Tuning a nanobody against UPF0301 protein Ctha_0187

Target sequence, from Chlorobiales: MLDDYASPKRGILLIAGAQLIDPNFKRSVVLLCEHNEEGTFGLILNKPLDINISEAIEDIEDWDIALHAGGPVQPNTVHVLHRLGDEIEDAIEVVDGVYWGGNYETIRSMINTRHASPDDFRFFLGYSGWGPGQLQQEIDQDSWYQAKATANVVFNPVYDRMWARALRAKGGDYAIIANTPEDPRMN

Starting nanobody: QVQLQESGGGLVQAGGSLRLSCAASGTSSSKNLMGWYRQAPGKEREFVATILSEGITSYADSVKGRFTISRDNAKNTVYLQMNSLKPEDTAVYYCAVFILSLEQREYWGQGTQVTVSS

In silico complex, binder last:
Amino acid sequence: MLDDYASPKRGILLIAGAQLIDPNFKRSVVLLCEHNEEGTFGLILNKPLDINISEAIEDIEDWDIALHAGGPVQPNTVHVLHRLGDEIEDAIEVVDGVYWGGNYETIRSMINTRHASPDDFRFFLGYSGWGPGQLQQEIDQDSWYQAKATANVVFNPVYDRMWARALRAKGGDYAIIANTPEDPRMN
Amino acid sequence: QVQLQESGGGLVQAGGSLRLSCAASGTSSSKNLMGWYRQAPGKEREFVATILSEGITSYADSVKGRFTISRDNAKNTVYLQMNSLKPEDTAVYYCAVFILSLEQREYWGQGTQVTVSS
């Protein structure tokens, strides 16, 4: 583990190891929104669904931004990341400039009255969950690499490059891993 | 008010097939997720499969390749085709409709028993 000294916590990115073949998490980048003794809650940042949020979410009428699969747990739940912690009460700051959740009526109003830009928001269906000790065990087995999240990474709209870019940003052997073909049987 | 009616459960031998259906009434929203969940005796209710109104599906790992979810939006009905059934698939299967919203709303059916004998 090239960064063995980092413990998982809120604000860490999990970057799927190239050997992780689970279809839910293959080539994924997961933002940890909460980590405590009961477990870990994360959102996959780079698995857009082929549907816009205005097509999927009852409260939203005009925004053409993609809904993402946040993970396989409770695929019936909607989760929000945004930049607007000063304006949306009850949101949890995940890292500097990145907020999770907040007052639903304020979010809906900001979206529908044009007080906010679509670029300030991301929406997710379902989440990624780990029980106590489970994430650390997967990290110890090289299923995940860790990096510190930034707002620029979280809100970067180029989702299909996110996994490789996160690895290249770590440098060294991670940049080599970033060149691994998605299907190892293909040349 | 949304009401859900499941049908198609029953007793079947291992390796067999069943098709569940669930008709929903009382909803006008096309922005919903329909799905199937199941609960075996002594276990918590678990996710089986979901389908968005636009046809995007999700499956639990334990049923991938054996179960197929589909929906007919004109009839407001969701189906679960269950093939290659195993005794561990024995459970009460519940239909659900989720109105996707920041203030989530969910509706559940009464359940239909599926029993797979060895």
């Amino acid at each position: 583990m090239l960064d063995d000294y980092a413990s998982p916590k809120r604000g860490i990115l999990l970057i799927a190891g190239a050997q992780l073949i689970d279809p839910n998490f293959k080539r994924s980048v997961v933002l940890l929104c909460e980590h405590n003794e009961e477990g870990t809650f994360g959102l996959i940042l780079n698995k857009p669904l082929d549907i816009n949020i205005s097509e999927a979410i009852e409260d939203i009428e005009d925004w053409d931004i993609a809904l993402h699969a946040g993970g396989p747990v409770q695929p019936n739940t909607v989760h929000v990341l945004h930049r607007l912690g000063d304006e949306i009460e009850d949101a949890i700051e995940v890292v500097d400039g990145v907020y999770w959740g907040g007052n639903y009526e304020t979010i809906r109003s900001m979206i529908n009255t044009r007080h906010a830009s679509p670029d300030d928001f991301r929406f997710f269906l379902g989440y990624s969950g780990w029980g106590p000790g489970q994430l650390q065990q997967e990290i110890d087995q090289d299923s995940w690499y860790q990096a510190k999240a930034t707002a620029n990474v979280v809100f970067n709209p180029v989702y299909d490059r996110m996994w490789a870019r996160a690895l290249r940003a770590k440098g060294g052997d991670y940049a080599i891993i970033a060149n691994t073909p998605e299907d190892p049987r293909m040349n | 008010q949304v009401q859900l009616q499941e049908s198609g459960g029953g007793l079947v031998q291992a390796g067999g097939s069943l098709r569940l259906s669930c008709a929903a009434s009382g909803t006008s929203s096309s922005k919903n997720l329909m799905g199937w969940y199941r609960q075996a005796p002594g276990k918590e209710r678990e996710f089986v499969a979901t389908i968005l109104s636009e046809g995007i599906t999700s499956y639990a790992d334990s049923v991938k390749g054996r179960f197929t979810i589909s929906r007919d939006n004109a009839k407001n009905t969701v189906y679960l085709q269950m093939n290659s059934l195993k005794p561990e698939d024995t459970a009460v299967y519940y239909c659900a409709v989720f109105i996707l919203s920041l203030e989530q709303r969910e509706y559940w059916g009464q359940g239909t028993q599926v029993t797979v004998s060895s």

The site on the target includes an acidic stretch from Glu55 to Asp59, a loop carrying Pro75 and Asn76, and nonpolar side chains such as Ile51, Val78, Ile107 and Leu125. All structures and binding effects here come from computation, not experiment.

Numbering is sequential along each chain. Each step edits the current lead, initially the starting nanobody, and only improvements carry forward.

The nanobody's Leu102, in CDR3, touches target Tyr104 and Ile107, and its backbone hydrogen-bonds to Asp59. Is Leu102Met a favourable change for binding?

Prediction: Neutral, so the lead stands. Methionine keeps Tyr104 and reaches Val80 but loses Ile107 and the hydrogen bond, apparently an even trade.

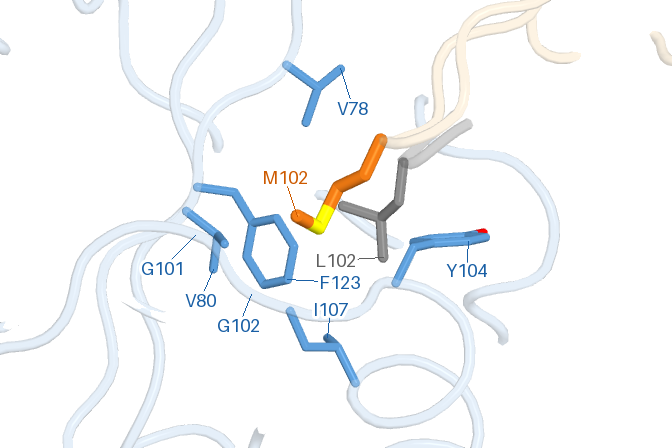
Leu102Met near target Val80, Tyr104 and Ile107, with the old side chain gray, the new one orange and target residues blue. These views use one predicted model apiece and draw its polar contacts as dashes; the discussion ignores those that don't recur across predictions.

Glu106, also in CDR3, only grazes target Asn76. Does Glu106Tyr improve recognition of the target?

Prediction: No, recognition worsens. The variant cannot be placed reliably, which so slight an original contact does not explain.

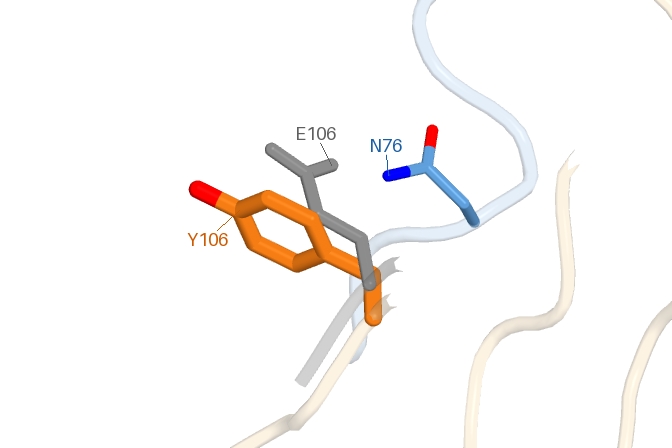
Glu106Tyr beside target Asn76.

In CDR3, Ser101 hydrogen-bonds to target Asp59, and Gln104 rests against target Thr77. Is Ser101Asn + Gln104Arg a gain or a loss for binding?

Prediction: Seemingly a large loss. No dependable binding arrangement emerges. Larger side chains may crowd the loop, though either edit could be responsible.

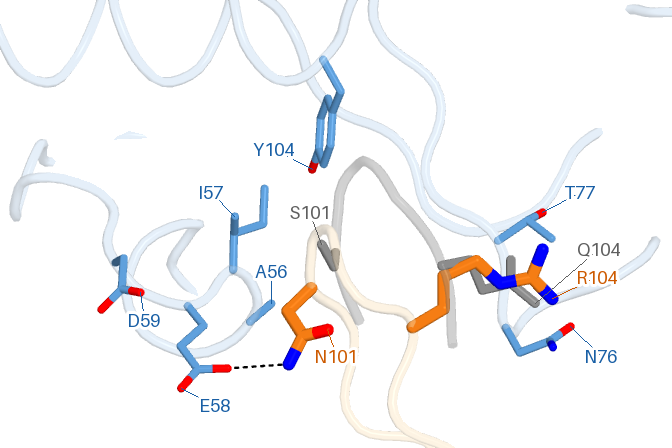
Ser101Asn + Gln104Arg near target Asp59, Asn76 and Thr77.

Leu33 in CDR1 touches target Asn76, and Glu103 in CDR3 touches target Tyr104. Is binding enhanced by Leu33Met + Glu103Asp?

Prediction: Yes, enhanced, and this becomes the current lead. Methionine reaches Pro75 as well as Asn76, while aspartate retains Tyr104. The flexible methionine may fit the target loop better, but neither edit can be credited alone.

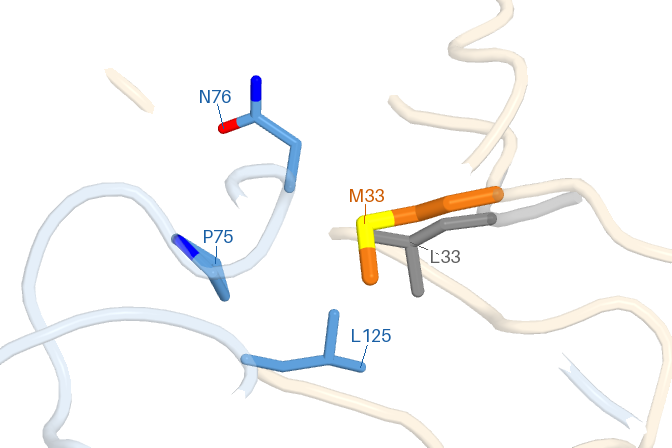
Leu33Met with target Pro75, Asn76 and Leu125.

Glu54 in CDR2 lies against target Ile51. Would Glu54Gln be favourable for binding?

Prediction: Yes, favourable, and the edit joins the lead. Glutamine keeps Ile51 and adds a hydrogen bond to the backbone of target Glu55. Replacing a negative charge with a hydrogen-bond donor probably suits this acidic neighbourhood.

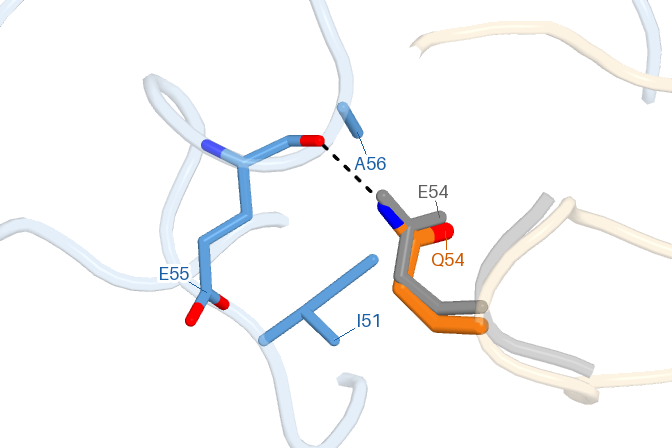
Glu54Gln with target Ile51, Glu55 and Ala56.

In the current lead, the nanobody's Ser101 only brushes target Ile57, Asp59 and Val78. Does Ser101Leu confer better recognition?

Prediction: No, recognition worsens. Leucine does settle against target Glu58 and Asp59, but a greasy side chain is probably a poor neighbour for carboxylates that prefer water.

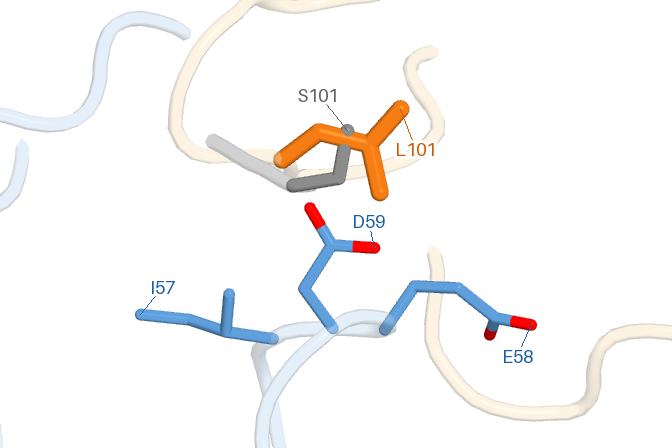
Ser101Leu with target Ile57, Glu58 and Asp59.

Phe98 in CDR3 leans on target Asn76. Would you count Phe98Asp as a gain or a loss?

Prediction: Seemingly a loss. Aspartate touches Asn76 and hydrogen-bonds to it, but the nanobody's Tyr37 loses its own bond to Asn76, and its Ser58 leaves target Pro75. The ring may help support this whole patch.

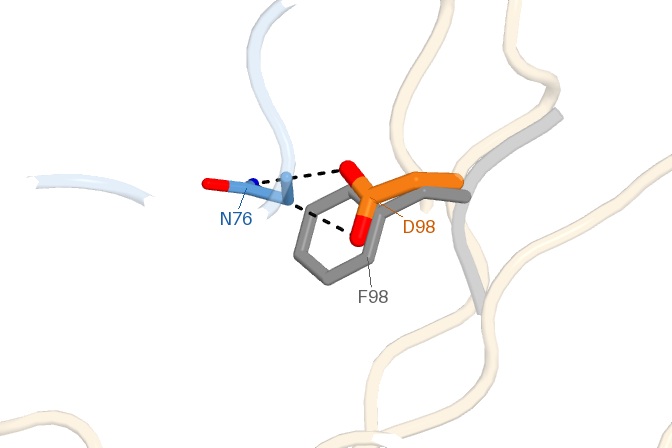
Phe98Asp beside target Asn76.

The nanobody's Leu102 still meets target Asp59, Tyr104 and Ile107, while its Gln104 now just skims Asn76 and Thr77. Does Leu102Asn + Gln104Leu enhance binding?

Prediction: No, binding is greatly diminished, and the variant's position is uncertain. Polar asparagine plausibly suits leucine's nonpolar surroundings badly, although the second edit may contribute.

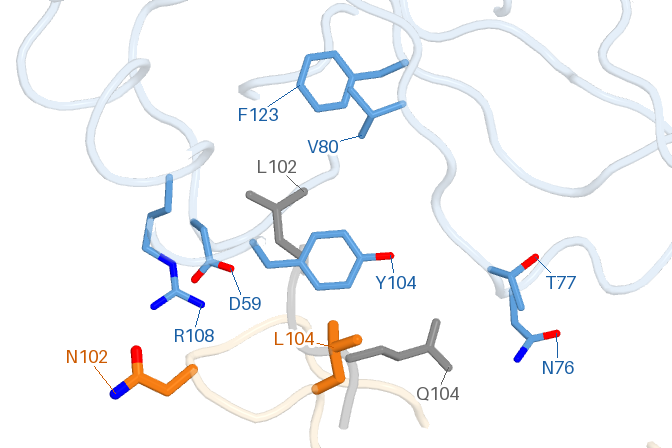
Leu102Asn + Gln104Leu laid onto the earlier design's pose, near target Asn76, Thr77 and Tyr104.

Lys31 in CDR1 hydrogen-bonds to the target backbone at Ser54 and Ile60 and touches Glu55 and Ala56, while Ile99 in CDR3 contacts target Glu58. Is Lys31Leu + Ile99Tyr a favourable change?

Prediction: No, strongly unfavourable. Both new side chains make only glancing contact. Leucine cannot supply lysine's hydrogen bonds or charge, a likely cost, though tyrosine's share is unknown.

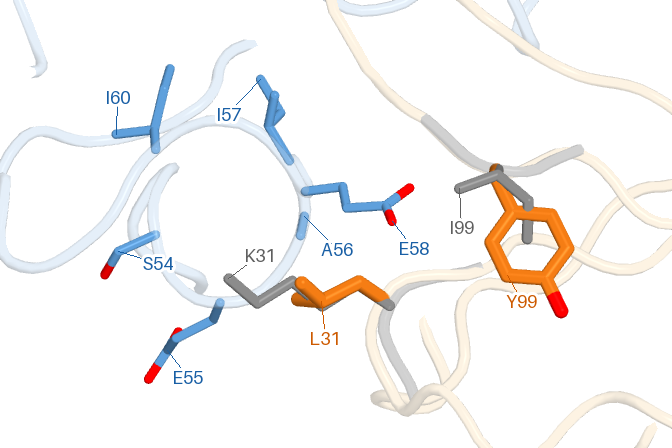
Lys31Leu + Ile99Tyr with target Ser54, Glu55, Glu58 and Ile60.

The nanobody's Lys31 has those same backbone partners in the current lead. Does Lys31Ser alone improve recognition?

Prediction: No, recognition worsens sharply. Serine hardly reaches target Glu55 and Ala56, and both hydrogen bonds disappear. Polarity seems insufficient without lysine's length and positive charge.

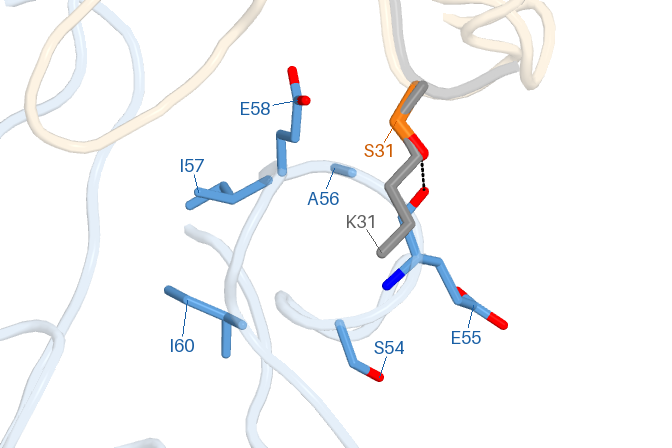
Lys31Ser with target Ser54, Glu55, Ala56 and Ile60.

The nanobody's Met33 spans target Pro75 and Asn76, and Arg105 in CDR3 forms a salt bridge with target Glu58. Is Met33Leu + Arg105Lys a gain or a loss?

Prediction: Seemingly a loss. Leucine gives up Pro75, and lysine, despite keeping the charge, finds no lasting partner. Either missing contact could account for the decline.

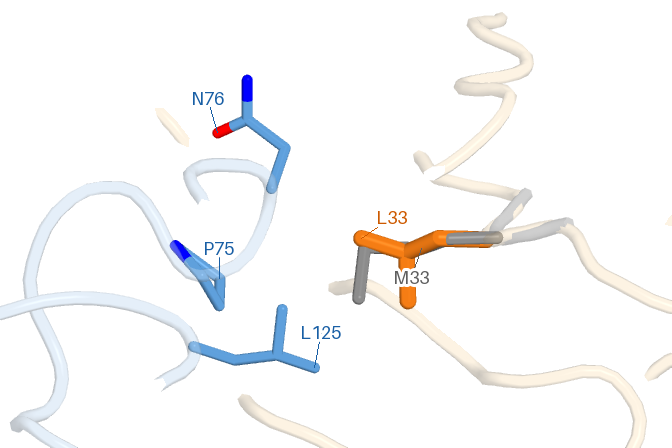
Met33Leu with target Pro75, Asn76 and Leu125.

The nanobody's Lys31 bonds to the backbone of target Ser54 and Ile60, while its Asp103 now sits loosely by Asp59 and Arg108. Is binding enhanced by Lys31Arg + Asp103Gly?

Prediction: No, diminished. Arginine bonds to the backbone of target Ser54 and Glu58 and forms a salt bridge with Glu61, while glycine just grazes Tyr104. These contacts do not explain the decline, though glycine might loosen CDR3.

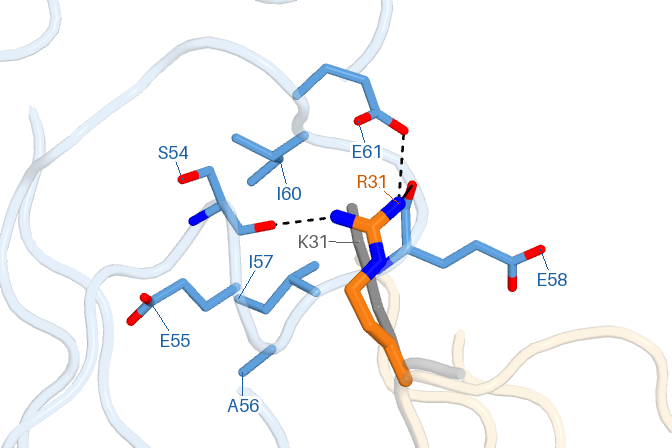
Lys31Arg with target Ser54, Glu58, Ile60 and Glu61.

The nanobody's Phe98 still rests on target Asn76. Is Phe98Trp favourable for binding?

Prediction: Yes, favourable, giving a new lead. Tryptophan keeps Asn76, and the nanobody's Thr50 now meets target Pro75, although Lys31 loses its bond to Ile60. Together with the aspartate result, this suggests that a broad aromatic face suits the position.

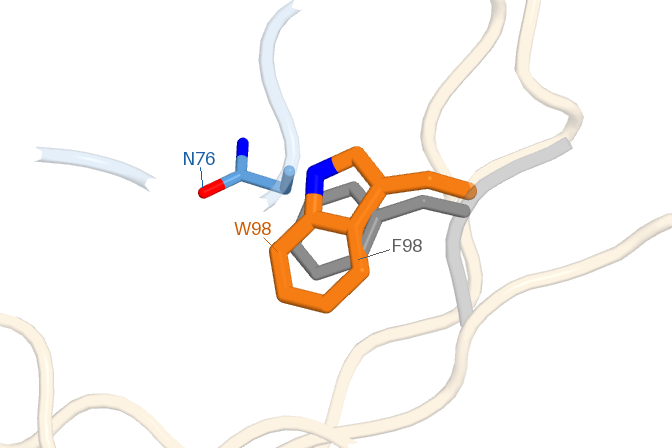
Phe98Trp beside target Asn76.

Thr50 in CDR2 now touches target Pro75. Does Thr50Phe bring improved recognition?

Prediction: No, recognition becomes far worse. Phenylalanine also touches Pro75, and the nanobody's Lys31 regains its bond to Ile60, but its Ser58 loses Pro75. The ring is probably too bulky for this shared space.

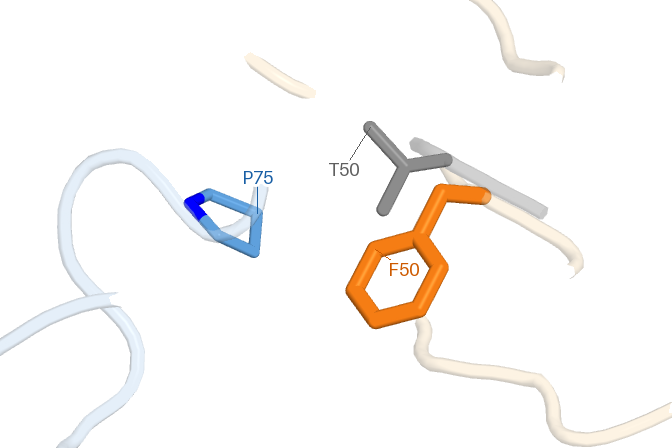
Thr50Phe beside target Pro75.

Ser58 in CDR2 also lies against target Pro75. Is Ser58Gly a gain or a loss for binding?

Prediction: Seemingly a loss. Glycine keeps no consistent contact with the target, suggesting that even serine's small side chain helps to cradle the proline.

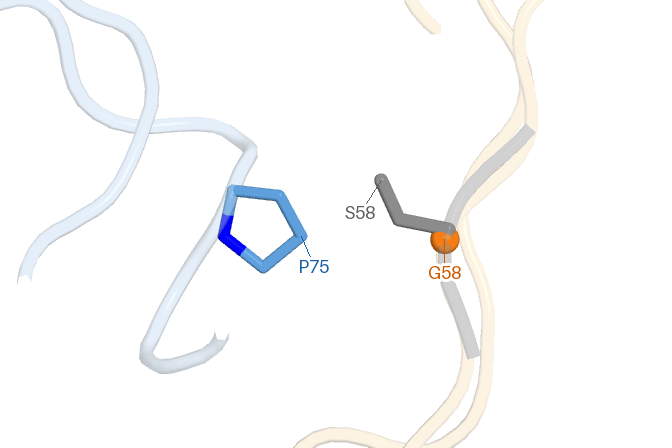
Ser58Gly beside target Pro75.

The nanobody's Leu102 sits against target Tyr104 and Ile107. Is binding enhanced by Leu102Gln?

Prediction: No, greatly diminished, and no reliable placement is found. Since similarly sized methionine was tolerated earlier, the trouble is probably a polar amide in a hydrophobic pocket.

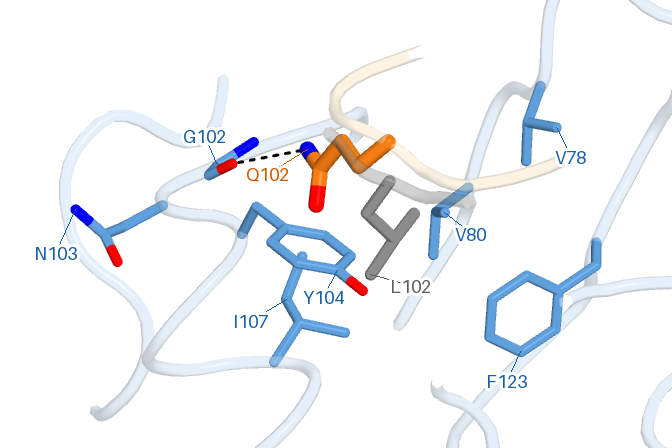
Leu102Gln among target Val78, Val80, Tyr104, Ile107 and Phe123.

The nanobody's Lys31 now bonds to the backbone of target Ser54 and touches Glu55 and Ala56. Would Lys31Trp be a favourable change?

Prediction: No, unfavourable. Tryptophan holds no stable target contact, though the nanobody's neighbouring Asn32 gains a hydrogen bond to the backbone of Ala56. That apparently cannot make up for losing the lysine.

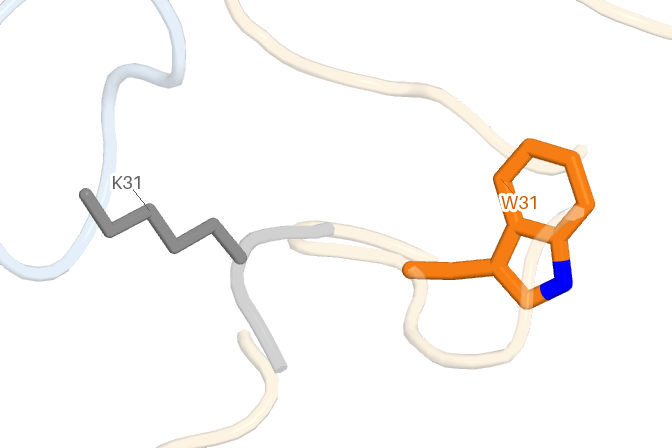
Lys31Trp, with the old binder laid onto the new pose and no target residue close enough to draw.

The nanobody's Ile99 lies along target Glu58. Does Ile99Thr improve recognition?

Prediction: No, recognition worsens. Threonine scarcely meets Glu58, and the nanobody's adjacent Leu100 loses target Val78. Isoleucine's shape may help hold this part of CDR3 in place.

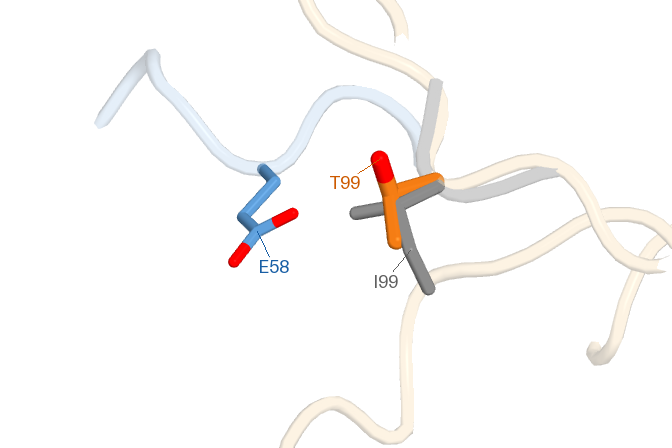
Ile99Thr beside target Glu58.

The best design overall carries Leu33Met + Glu54Gln + Phe98Trp + Glu103Asp. It is predicted to bind far better than the start, with a confidently modelled interface.

Final nanobody: QVQLQESGGGLVQAGGSLRLSCAASGTSSSKNMMGWYRQAPGKEREFVATILSQGITSYADSVKGRFTISRDNAKNTVYLQMNSLKPEDTAVYYCAVWILSLDQREYWGQGTQVTVSS

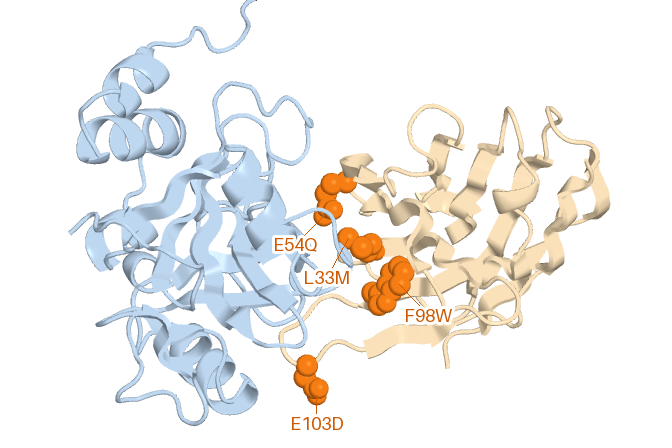
The final complex, with the target pale blue, the nanobody pale orange and the side chains that differ from the start as orange spheres.

Along the target's acidic stretch, the predictions favour long hydrogen-bond donors: lysine at nanobody position 31 and glutamine at 54, each reaching the target backbone. Ile99 and serine at 101 are worth keeping in the nanobody, and possibly Arg105, which was only changed in a pair.

Around target Pro75 and Asn76, they favour a large aromatic at nanobody position 98, small side chains at 50 and 58, and perhaps methionine at 33. Beside target Tyr104, nanobody position 102 needs a hydrophobic side chain, with leucine and methionine about equal. The nanobody's Leu52, Ile56 and Leu100 cover further nonpolar target residues, but were never varied.

The predictions argue against removing the nanobody's positive charge at 31, adding bulk at 50 or 101, stripping the side chain from 58, or putting an acid at 98 or a polar amide at 102. An added contact is no guarantee of better predicted binding, especially when a neighbouring residue loses one.